# Lecture notes: editing a nanobody against KhpA

The surface covered here is the edge of a small sheet: three strands offering greasy side chains (valine, isoleucine, leucine) interrupted by lysines and a glutamate. On one side lies the end of a helix carrying a lysine, on the other a loop with a glycine and several glutamates. A binder must therefore satisfy grease and charge together. The target is the RNA-binding protein KhpA from a Candidatus Peregrinibacteria bacterium, and the binder is a nanobody. Every structure and every outcome below is computed, not measured: a structure prediction model's confidence in the interface stands in for the effect of each edit.

Target (KhpA): MVKNADADREFIEFVLKQVAEFPDKVVIEKKKDEQGILLTVQVAKEDMGRVVGKSGRTAQALRTLLRLIGSVNSGEKVNLKIIEPSGEEMAETKEE

Starting nanobody: EVQLVESGGGLVQAGGSLRLSCVASGIAVSEHALAWYRQPPGNERDWVATIAETQIVYADSVKGRFTVSRDNAKNTLYLQMNSLEPEDTATYYCWDMYHRIWGQGTLVTVSS

Predicted complex (target, then binder):
Amino acid sequence: MVKNADADREFIEFVLKQVAEFPDKVVIEKKKDEQGILLTVQVAKEDMGRVVGKSGRTAQALRTLLRLIGSVNSGEKVNLKIIEPSGEEMAETKEE
Amino acid sequence: EVQLVESGGGLVQAGGSLRLSCVASGIAVSEHALAWYRQPPGNERDWVATIAETQIVYADSVKGRFTVSRDNAKNTLYLQMNSLEPEDTATYYCWDMYHRIWGQGTLVTVSS
Repeated sequence: MVKNADADREFIEFVLKQVAEFPDKVVIEKKKDEQGILLTVQVAKEDMGRVVGKSGRTAQALRTLLRLIGSVNSGEKVNLKIIEPSGEEMAETKEE
Repeated sequence: EVQLVESGGGLVQAGGSLRLSCVASGIAVSEHALAWYRQPPGNERDWVATIAETQIVYADSVKGRFTVSRDNAKNTLYLQMNSLEPEDTATYYCWDMYHRIWGQGTLVTVSS
């Protein structure tokens, strides 16, 4: 059952733009593959700590809610990847 | 296999203009979020701009002077740099957000 196929993007975009000091620098890319939907997110360097949270707790909460939203609205598994826009070595975000 | 190849770097006087190219293979530039980064000599790599399907976002330091565009027929991403300053001296890199692939870089030197 598909109620709002873009609910996942809308949710993450809304949340990130509400908490970001630099909301105009929030970029979201949505791709679908055989493992489901991958939302890849870039935020300003200054917002990375807020988005990830202490010990990754904020990012984990976002992933949990996205999986629920995907299941309810599209029946798809939704995965979240948060990337750094800085020039430091690009840390691989954890999948799942 | 995804590859990105930058070109167009060189020596230019302050106030001048330069256009960098990033030719992609293995992806369509129209379908992927791509970015420009730069690494000044002896410094960390800095974000310059990101282009996605409906968004173009610039670092504040280049806003109004640099413009990102793409040519889907040539599968190429461009960075038009105007009003160049010595502080813009850096190796410029093209980057693919989804695959996390970097190009080899192209050096831009701005002399005063």

Residues are numbered sequentially along each chain. In the starting model, the binder's CDR1 lays His32 on target Lys31, while the backbone of Ala33 hydrogen-bonds to Glu29. In CDR2, Thr50 and Val57 cover Val27, and Gln55 hydrogen-bonds to the backbone of Val26. In CDR3, Trp95 and Met97 cover Ile83, Tyr98 lies on Lys31 and Leu38, and Arg100 sits close to Lys81, a like charge. Framework Asp60 forms a salt bridge with Lys25.

Mutant 1. As for His32Tyr, Ala52Tyr and Arg100Ser together, the binder is predicted to end up binding far worse. His32 had rested on Lys31, Ala52 had grazed Val27, and Arg100 had faced Lys81. The new model settles on no reliable placement. Serine removes a like-charge clash, so the old contacts don't explain the loss. The start remains the best design so far.

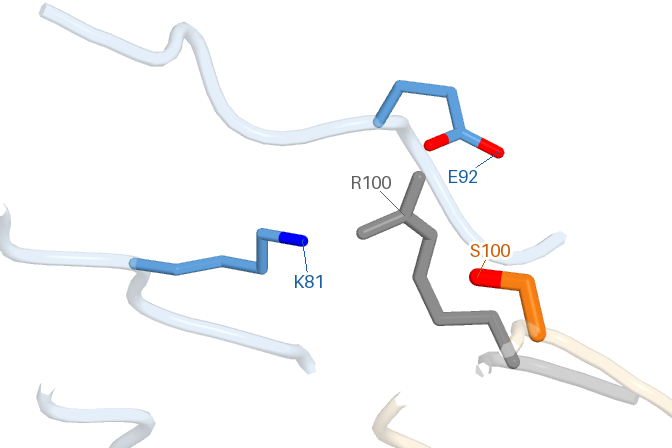
Close-up of Arg100Ser laid onto the earlier pose, with the old side chain gray, the new one orange and target residues Lys81 and Glu92 blue. Here and below, any dashes link polar atoms that lie close in one sampled model; the discussion ignores those that don't recur across predictions.

Mutant 2. Predicted affinity for the His32Tyr, Met97Leu variant goes down, by a large margin. Met97, in CDR3, had covered Thr40, Val41, Gln42 and Ile83; His32 had covered Lys31. No dependable interface is modelled afterwards. Leucine is as greasy as methionine, so polarity offers no explanation, and the two edits cannot be separated. The start stands.

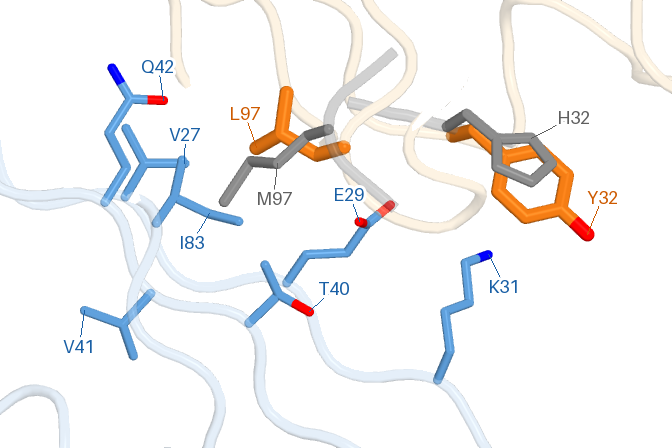
Close-up of Met97Leu and His32Tyr near target residues Lys31, Thr40, Gln42 and Ile83.

Mutant 3. Trp95Tyr with Arg100His — predicted call: worse. Both edits are in CDR3, where Trp95 had lain on Ile83 and Arg100 near Lys81. The model no longer places the binder with confidence. Histidine can still carry positive charge, so it may not fully relieve the repulsion from Lys81. Neither edit is kept.

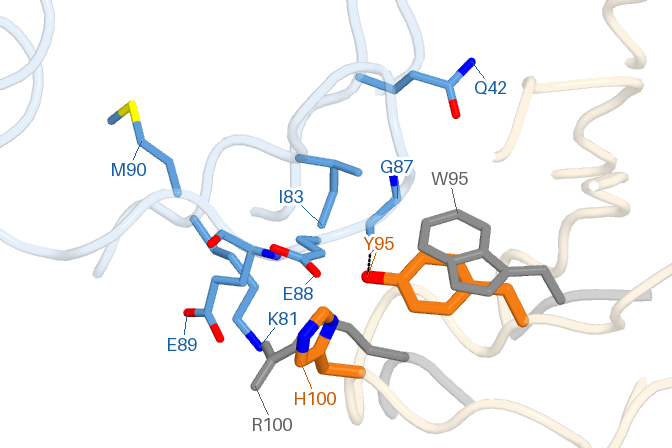
Close-up of Arg100His and Trp95Tyr near target residues Lys81, Ile83 and Gly87.

Mutant 4. For the Tyr58Phe, Tyr98Ile, Arg100Tyr variant, the predicted strength of binding shrinks. Tyr58, in CDR2, had only grazed Lys25, whereas Tyr98 had covered Lys31 and Leu38. Those contacts cannot be read with any certainty in the new model. One likely factor is that isoleucine brings neither a ring nor a charge to Lys31. The start is still the best design so far.

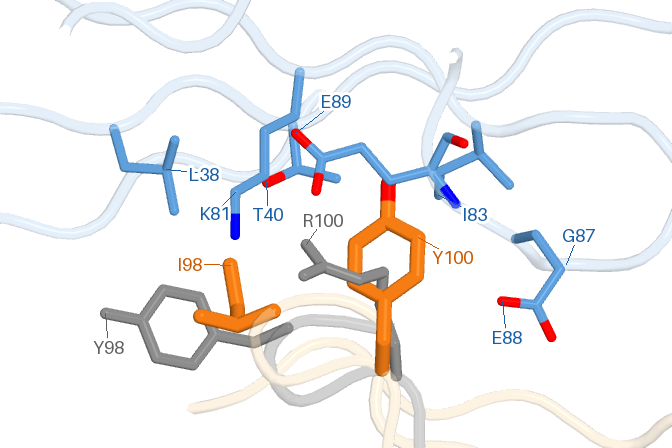
Close-up of Arg100Tyr and Tyr98Ile near target residues Leu38, Lys81 and Ile83.

Mutant 5. The predicted effect of Val57Leu and Tyr58Phe on binding, judged against the running best, is a large reduction. These CDR2 neighbors sit by Lys25, and Val57 also covers Val27. The edited binder has no trustworthy pose. Leucine is larger than valine, so crowding at position 57 is a plausible cause, though Tyr58Phe came along with it. Both edits are dropped.

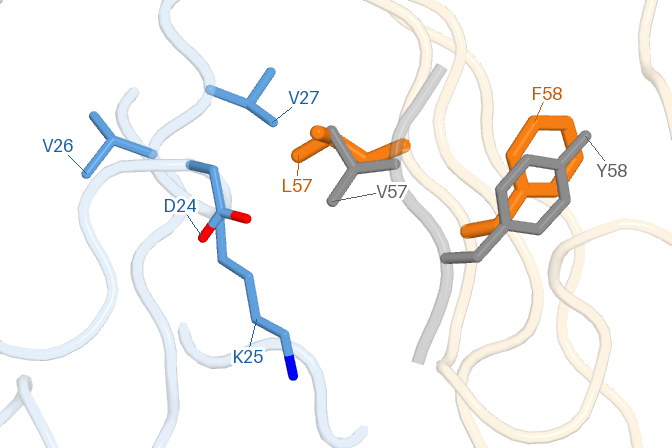
Close-up of Val57Leu and Tyr58Phe near target residues Asp24, Lys25, Val26 and Val27.

Mutant 6. As for His32Tyr, Ala52Ile and Met97Arg, the binder is predicted to end up binding far worse. Met97 had been the broad greasy contact over Val41 and Ile83, and Ala52 had sat at the margin of Val27. The modelled interface falls apart. Arginine probably pays a cost for bringing charge to that greasy patch. The best design so far is unchanged.

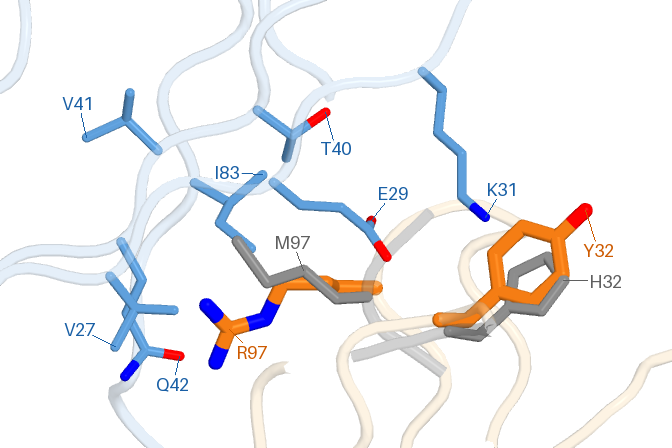
Close-up of Met97Arg and His32Tyr laid onto the earlier pose, near target residues Lys31, Val41, Gln42 and Ile83.

Mutant 7. Predicted affinity for the Ala33Lys, Gln55Val, Trp95Ile variant goes down sharply. Ala33 had lain against Glu29, Gln55 had hydrogen-bonded to the backbone of Val26, and Trp95 had covered Ile83. None of this survives in a form worth trusting. Valine's side chain cannot hydrogen-bond, which may be part of the loss; three edits at once allow no finer verdict. None is carried forward.

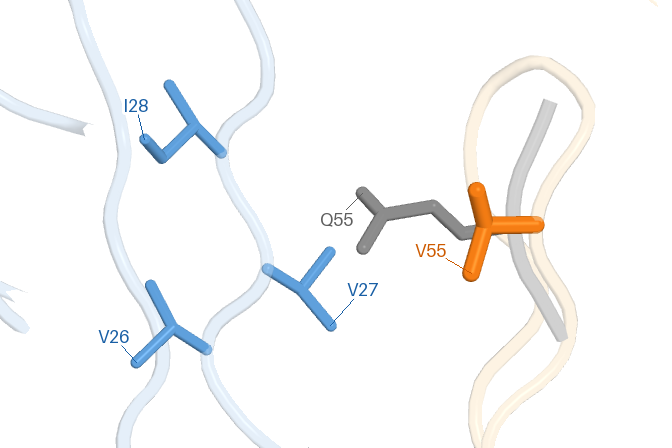
Close-up of Gln55Val laid onto the earlier pose, near target residues Val26, Val27 and Ile28.

Mutant 8. Ala52Tyr, Tyr98Arg and Arg100Ser — predicted call: better. Tyr52 now covers Val27, Ile28 and Glu29, where alanine had reached little. Arg98 keeps Lys31 and Leu38, adds a salt bridge with Glu29, and hydrogen-bonds to Lys81 through its backbone. Ser100 hydrogen-bonds to Lys81 instead of repelling it. Better-matched charges probably contribute, but the three edits share the credit. All three are kept, making this the best design so far.

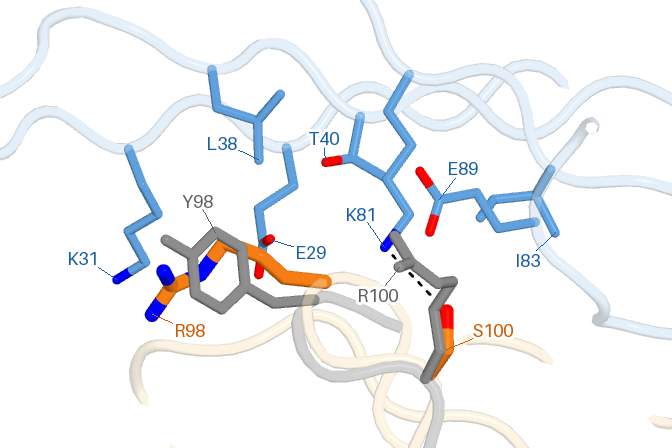
Close-up of Tyr98Arg and Arg100Ser near target residues Glu29, Lys31, Leu38 and Lys81.

Mutant 9. For the Thr50Leu, Ser100Met variant, the predicted strength of binding shrinks greatly. Thr50, in CDR2, had hydrogen-bonded to Gln42 and lain on Val27; Ser100 had hydrogen-bonded to Lys81. The model gives no firm position for either replacement. Both new side chains are greasy and cannot make those hydrogen bonds, a likely reason for the drop. Mutant 8 remains the best design so far.

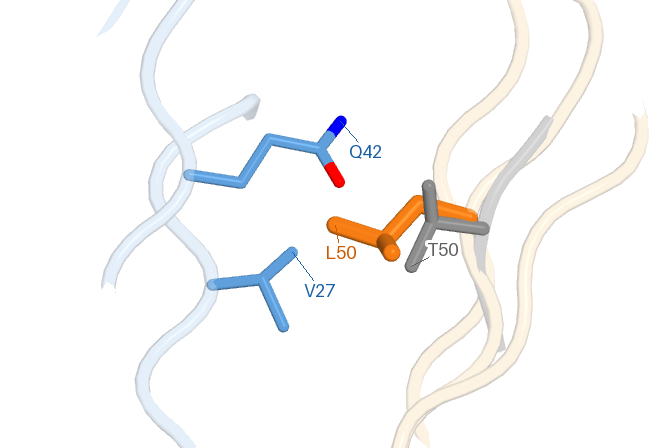
Close-up of Thr50Leu laid onto the earlier pose, near target residues Val27 and Gln42.

Mutant 10. The predicted effect of Tyr52Trp and Arg98Gly on binding, judged against the running best, is a large reduction. Tyr52 had covered Val27, Ile28 and Glu29, and Arg98 had paired with Glu29. The new pose is too uncertain to interpret. Glycine has no side chain with which to replace that salt bridge, which probably hurts; the part played by tryptophan stays unknown. Both edits are discarded.

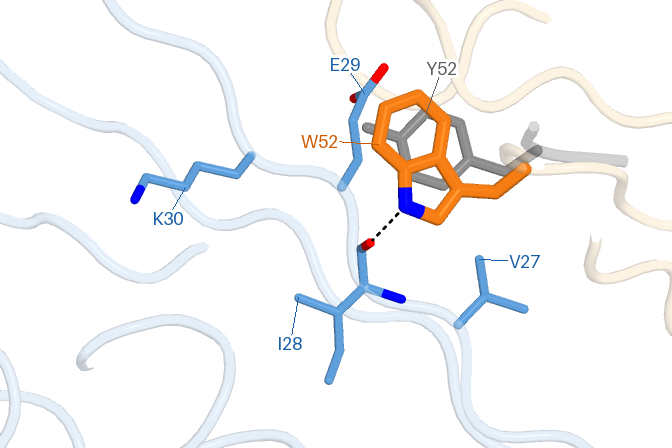
Close-up of Tyr52Trp near target residues Val27, Ile28, Glu29 and Lys30.

Mutant 11. As for Trp95Leu and Met97Phe, the binder is predicted to end up binding better. Leu95 keeps Gly87 but gives up tryptophan's contact with Ile83 and its hydrogen bond to the backbone of Gly87. Phe97 stays on Ile83, reaches Gln42, and hydrogen-bonds to Lys81 through its backbone. Elsewhere, framework Arg45 gains a salt bridge with Glu88, which may help offset the losses. Both edits are kept, in a new best design so far.

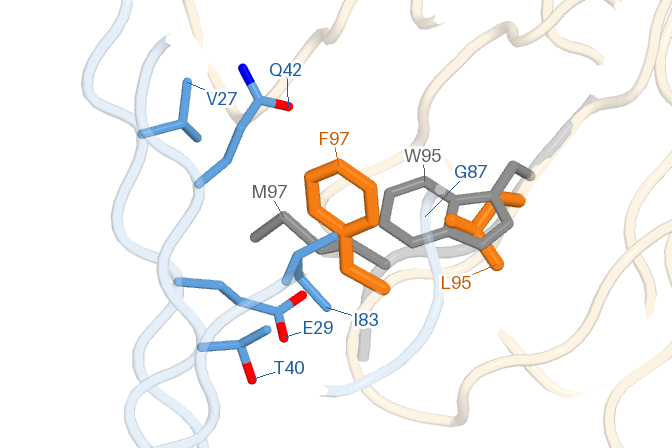
Close-up of Met97Phe and Trp95Leu near target residues Gln42, Ile83 and Gly87.

Mutant 12. Predicted affinity for the Val57Ile, Leu95Ile, Phe97Gln variant goes down by a large margin. Here the contacts can be compared. Ile57 gains Val27, but Ile95 has no steady partner. Gln97 hydrogen-bonds to Gln42 and keeps both Ile83 and its backbone bond to Lys81. A polar side chain probably suits greasy Ile83 poorly, yet the surviving contacts don't account for so large a drop. Mutant 11 stands.

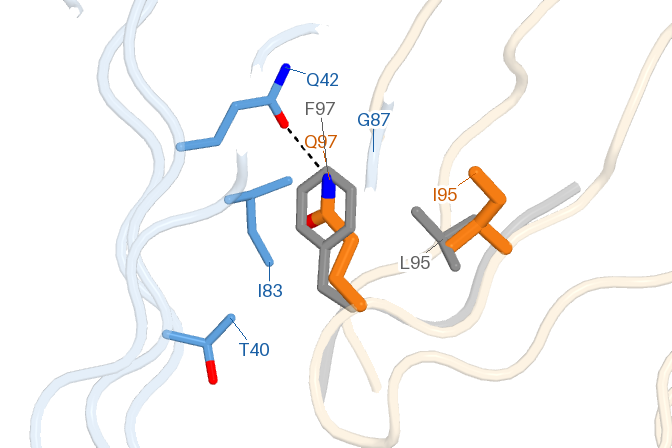
Close-up of Phe97Gln and Leu95Ile near target residues Thr40, Gln42, Ile83 and Gly87.

Mutant 13. His32Tyr, Phe97Leu and Arg98Asp — predicted call: far worse. In the best design so far, Arg98 forms its salt bridge with target Asp33, and Phe97 covers Gln42 and Ile83. The edited model offers no secure interface. Aspartate reverses the charge at 98, so attraction to Asp33 would turn to repulsion, a likely contributor. Nothing is carried forward.

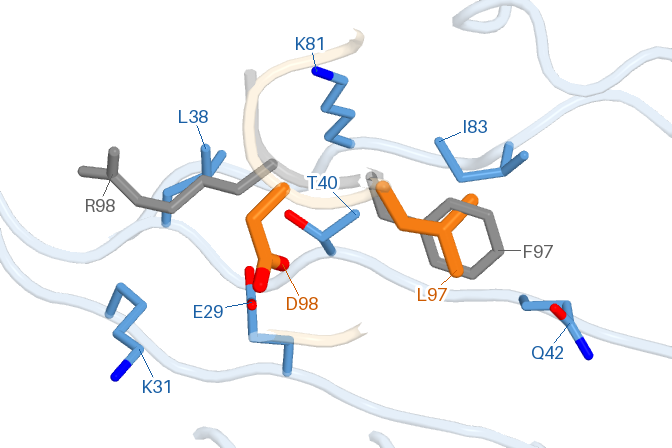
Close-up of Arg98Asp and Phe97Leu laid onto the earlier pose, near target residues Glu29, Lys31, Gln42 and Ile83.

Mutant 14. For the Tyr58Phe, Leu95Ile, Ser100Arg variant, the predicted strength of binding shrinks greatly. Ser100 had hydrogen-bonded to Lys81, Leu95 had touched Gly87, and Tyr58 had grazed Lys25. Their replacements cannot be placed reliably. Arginine restores a positive charge beside Lys81, and repulsion is a reasonable suspect. The best design so far does not change.

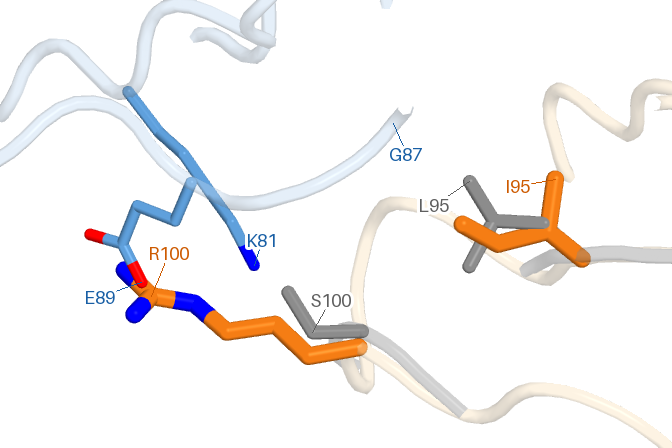
Close-up of Ser100Arg and Leu95Ile laid onto the earlier pose, near target residues Lys81, Gly87 and Glu89.

Mutant 15. The predicted effect of Ala33Lys, Gln55Lys and Arg98Gly on binding, judged against the running best, is a large reduction. Ala33 had sat on Glu29, Gln55 had bonded to the backbone of Val26, and Arg98 had paired with Asp33. The resulting pose deserves no confidence. Losing arginine's charge probably matters, but the two lysines may matter as well. Mutant 11 is still the best.

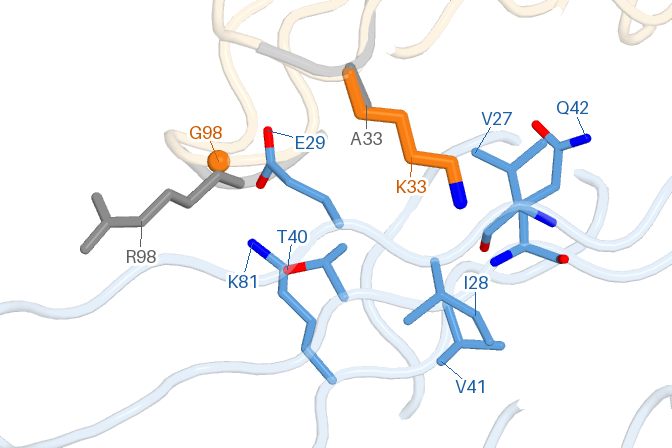
Close-up of Arg98Gly and Ala33Lys laid onto the earlier pose, near target residues Val27, Glu29, Gln42 and Lys81.

Mutant 16. As for Phe97Val, Arg98Leu and His99Ser, the binder is predicted to end up binding far worse. All three lie in CDR3: Phe97 on Ile83, Arg98 paired with Asp33, and His99 just brushing Lys81. The model finds no convincing arrangement for them. Leucine at 98 cannot form a salt bridge, a probable part of the loss. All three edits are rejected.

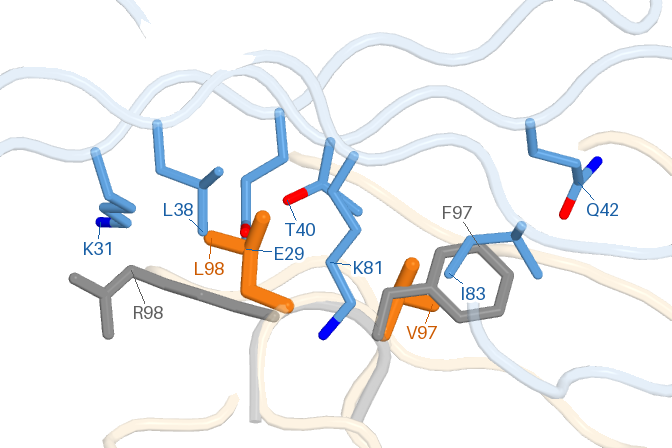
Close-up of Arg98Leu and Phe97Val laid onto the earlier pose, near target residues Glu29, Lys31, Gln42 and Ile83.

Mutant 17. Predicted affinity for the Tyr52Phe, Tyr58Leu, Phe97Leu variant goes up. Phe52 keeps Val27, Ile28 and Glu29, and Leu97 keeps Gln42, Ile83 and the backbone bond to Lys81. Leu58 still only skims Lys25. Around them, Arg98 trades Asp33 for Glu29, and framework Tyr37 gains a hydrogen bond to Gln42, while the backbone bond from Glu31 to Lys31 disappears. These edits barely alter their own contacts, so the gain is not clearly explained. All three are kept, in a new best design so far.

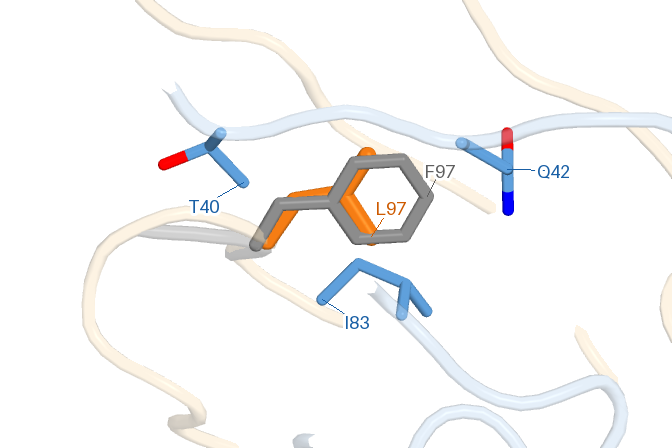
Close-up of Phe97Leu near target residues Thr40, Gln42 and Ile83.

Mutant 18. Leu97Met, Arg98Leu and Ser100Pro — predicted call: far worse. Leu97 had covered Ile83, Arg98 had paired with Glu29, and Ser100 had hydrogen-bonded to Lys81. Afterwards the interface cannot be modelled with assurance. Leucine and proline have side chains that can replace neither the salt bridge nor the hydrogen bond, which probably counts against them. The edits are dropped.

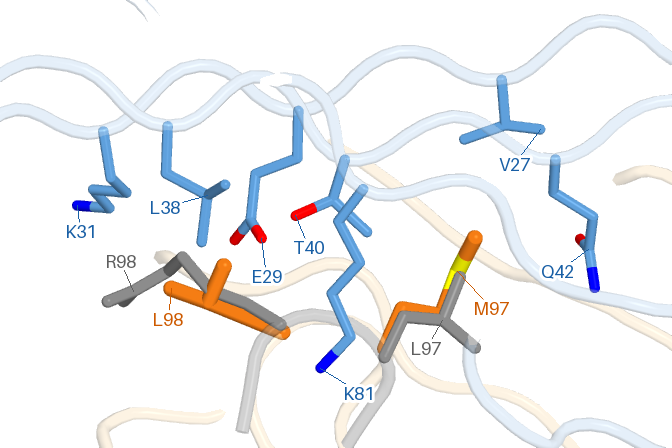
Close-up of Arg98Leu and Leu97Met laid onto the earlier pose, near target residues Glu29, Lys31, Gln42 and Lys81.

The overall best is therefore mutant 17, predicted to bind far better than the start, through an interface modelled with moderate confidence. It carries Ala52Phe, Tyr58Leu, Trp95Leu, Met97Leu, Tyr98Arg and Arg100Ser.

Final nanobody: EVQLVESGGGLVQAGGSLRLSCVASGIAVSEHALAWYRQPPGNERDWVATIFETQIVLADSVKGRFTVSRDNAKNTLYLQMNSLEPEDTATYYCLDLRHSIWGQGTLVTVSS

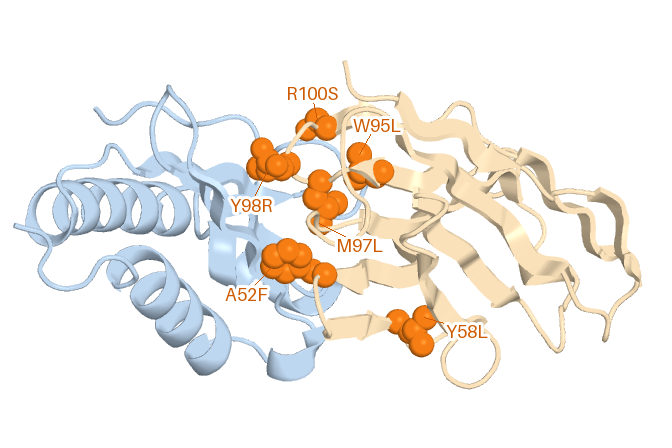
The whole final complex, with the target pale blue, the binder pale orange and the side chains that differ from the start shown as orange spheres.

What does this target want from a binder? The predictions favor a CDR3 that matches charge as well as grease. At 98 they favor arginine, near Glu29 and Lys31: every mutant that removes it falls far, though always with other edits present. At 100 they favor small, polar serine beside Lys81; arginine, methionine and proline all appear in losing mutants there. At 97 a greasy side chain over Ile83 looks best, with phenylalanine and then leucine carried forward. Grease alone is not enough, since leucine, valine and methionine also appear in losing company. At 95, leucine against Gly87 is favored over isoleucine.

In CDR2, the predictions favor an aromatic ring at 52 over Val27 and Ile28, tyrosine or phenylalanine, while tryptophan was seen only in a losing pair. They also favor leaving Thr50, Gln55 and Val57 alone, as they do Ala33 in CDR1. His32Tyr is best avoided too: it appears only in losing mutants, although never by itself. Position 58 barely touches the target, so its contacts give little guidance. Framework Asp60 with Lys25, and Arg45 with Glu88, supply salt bridges worth preserving.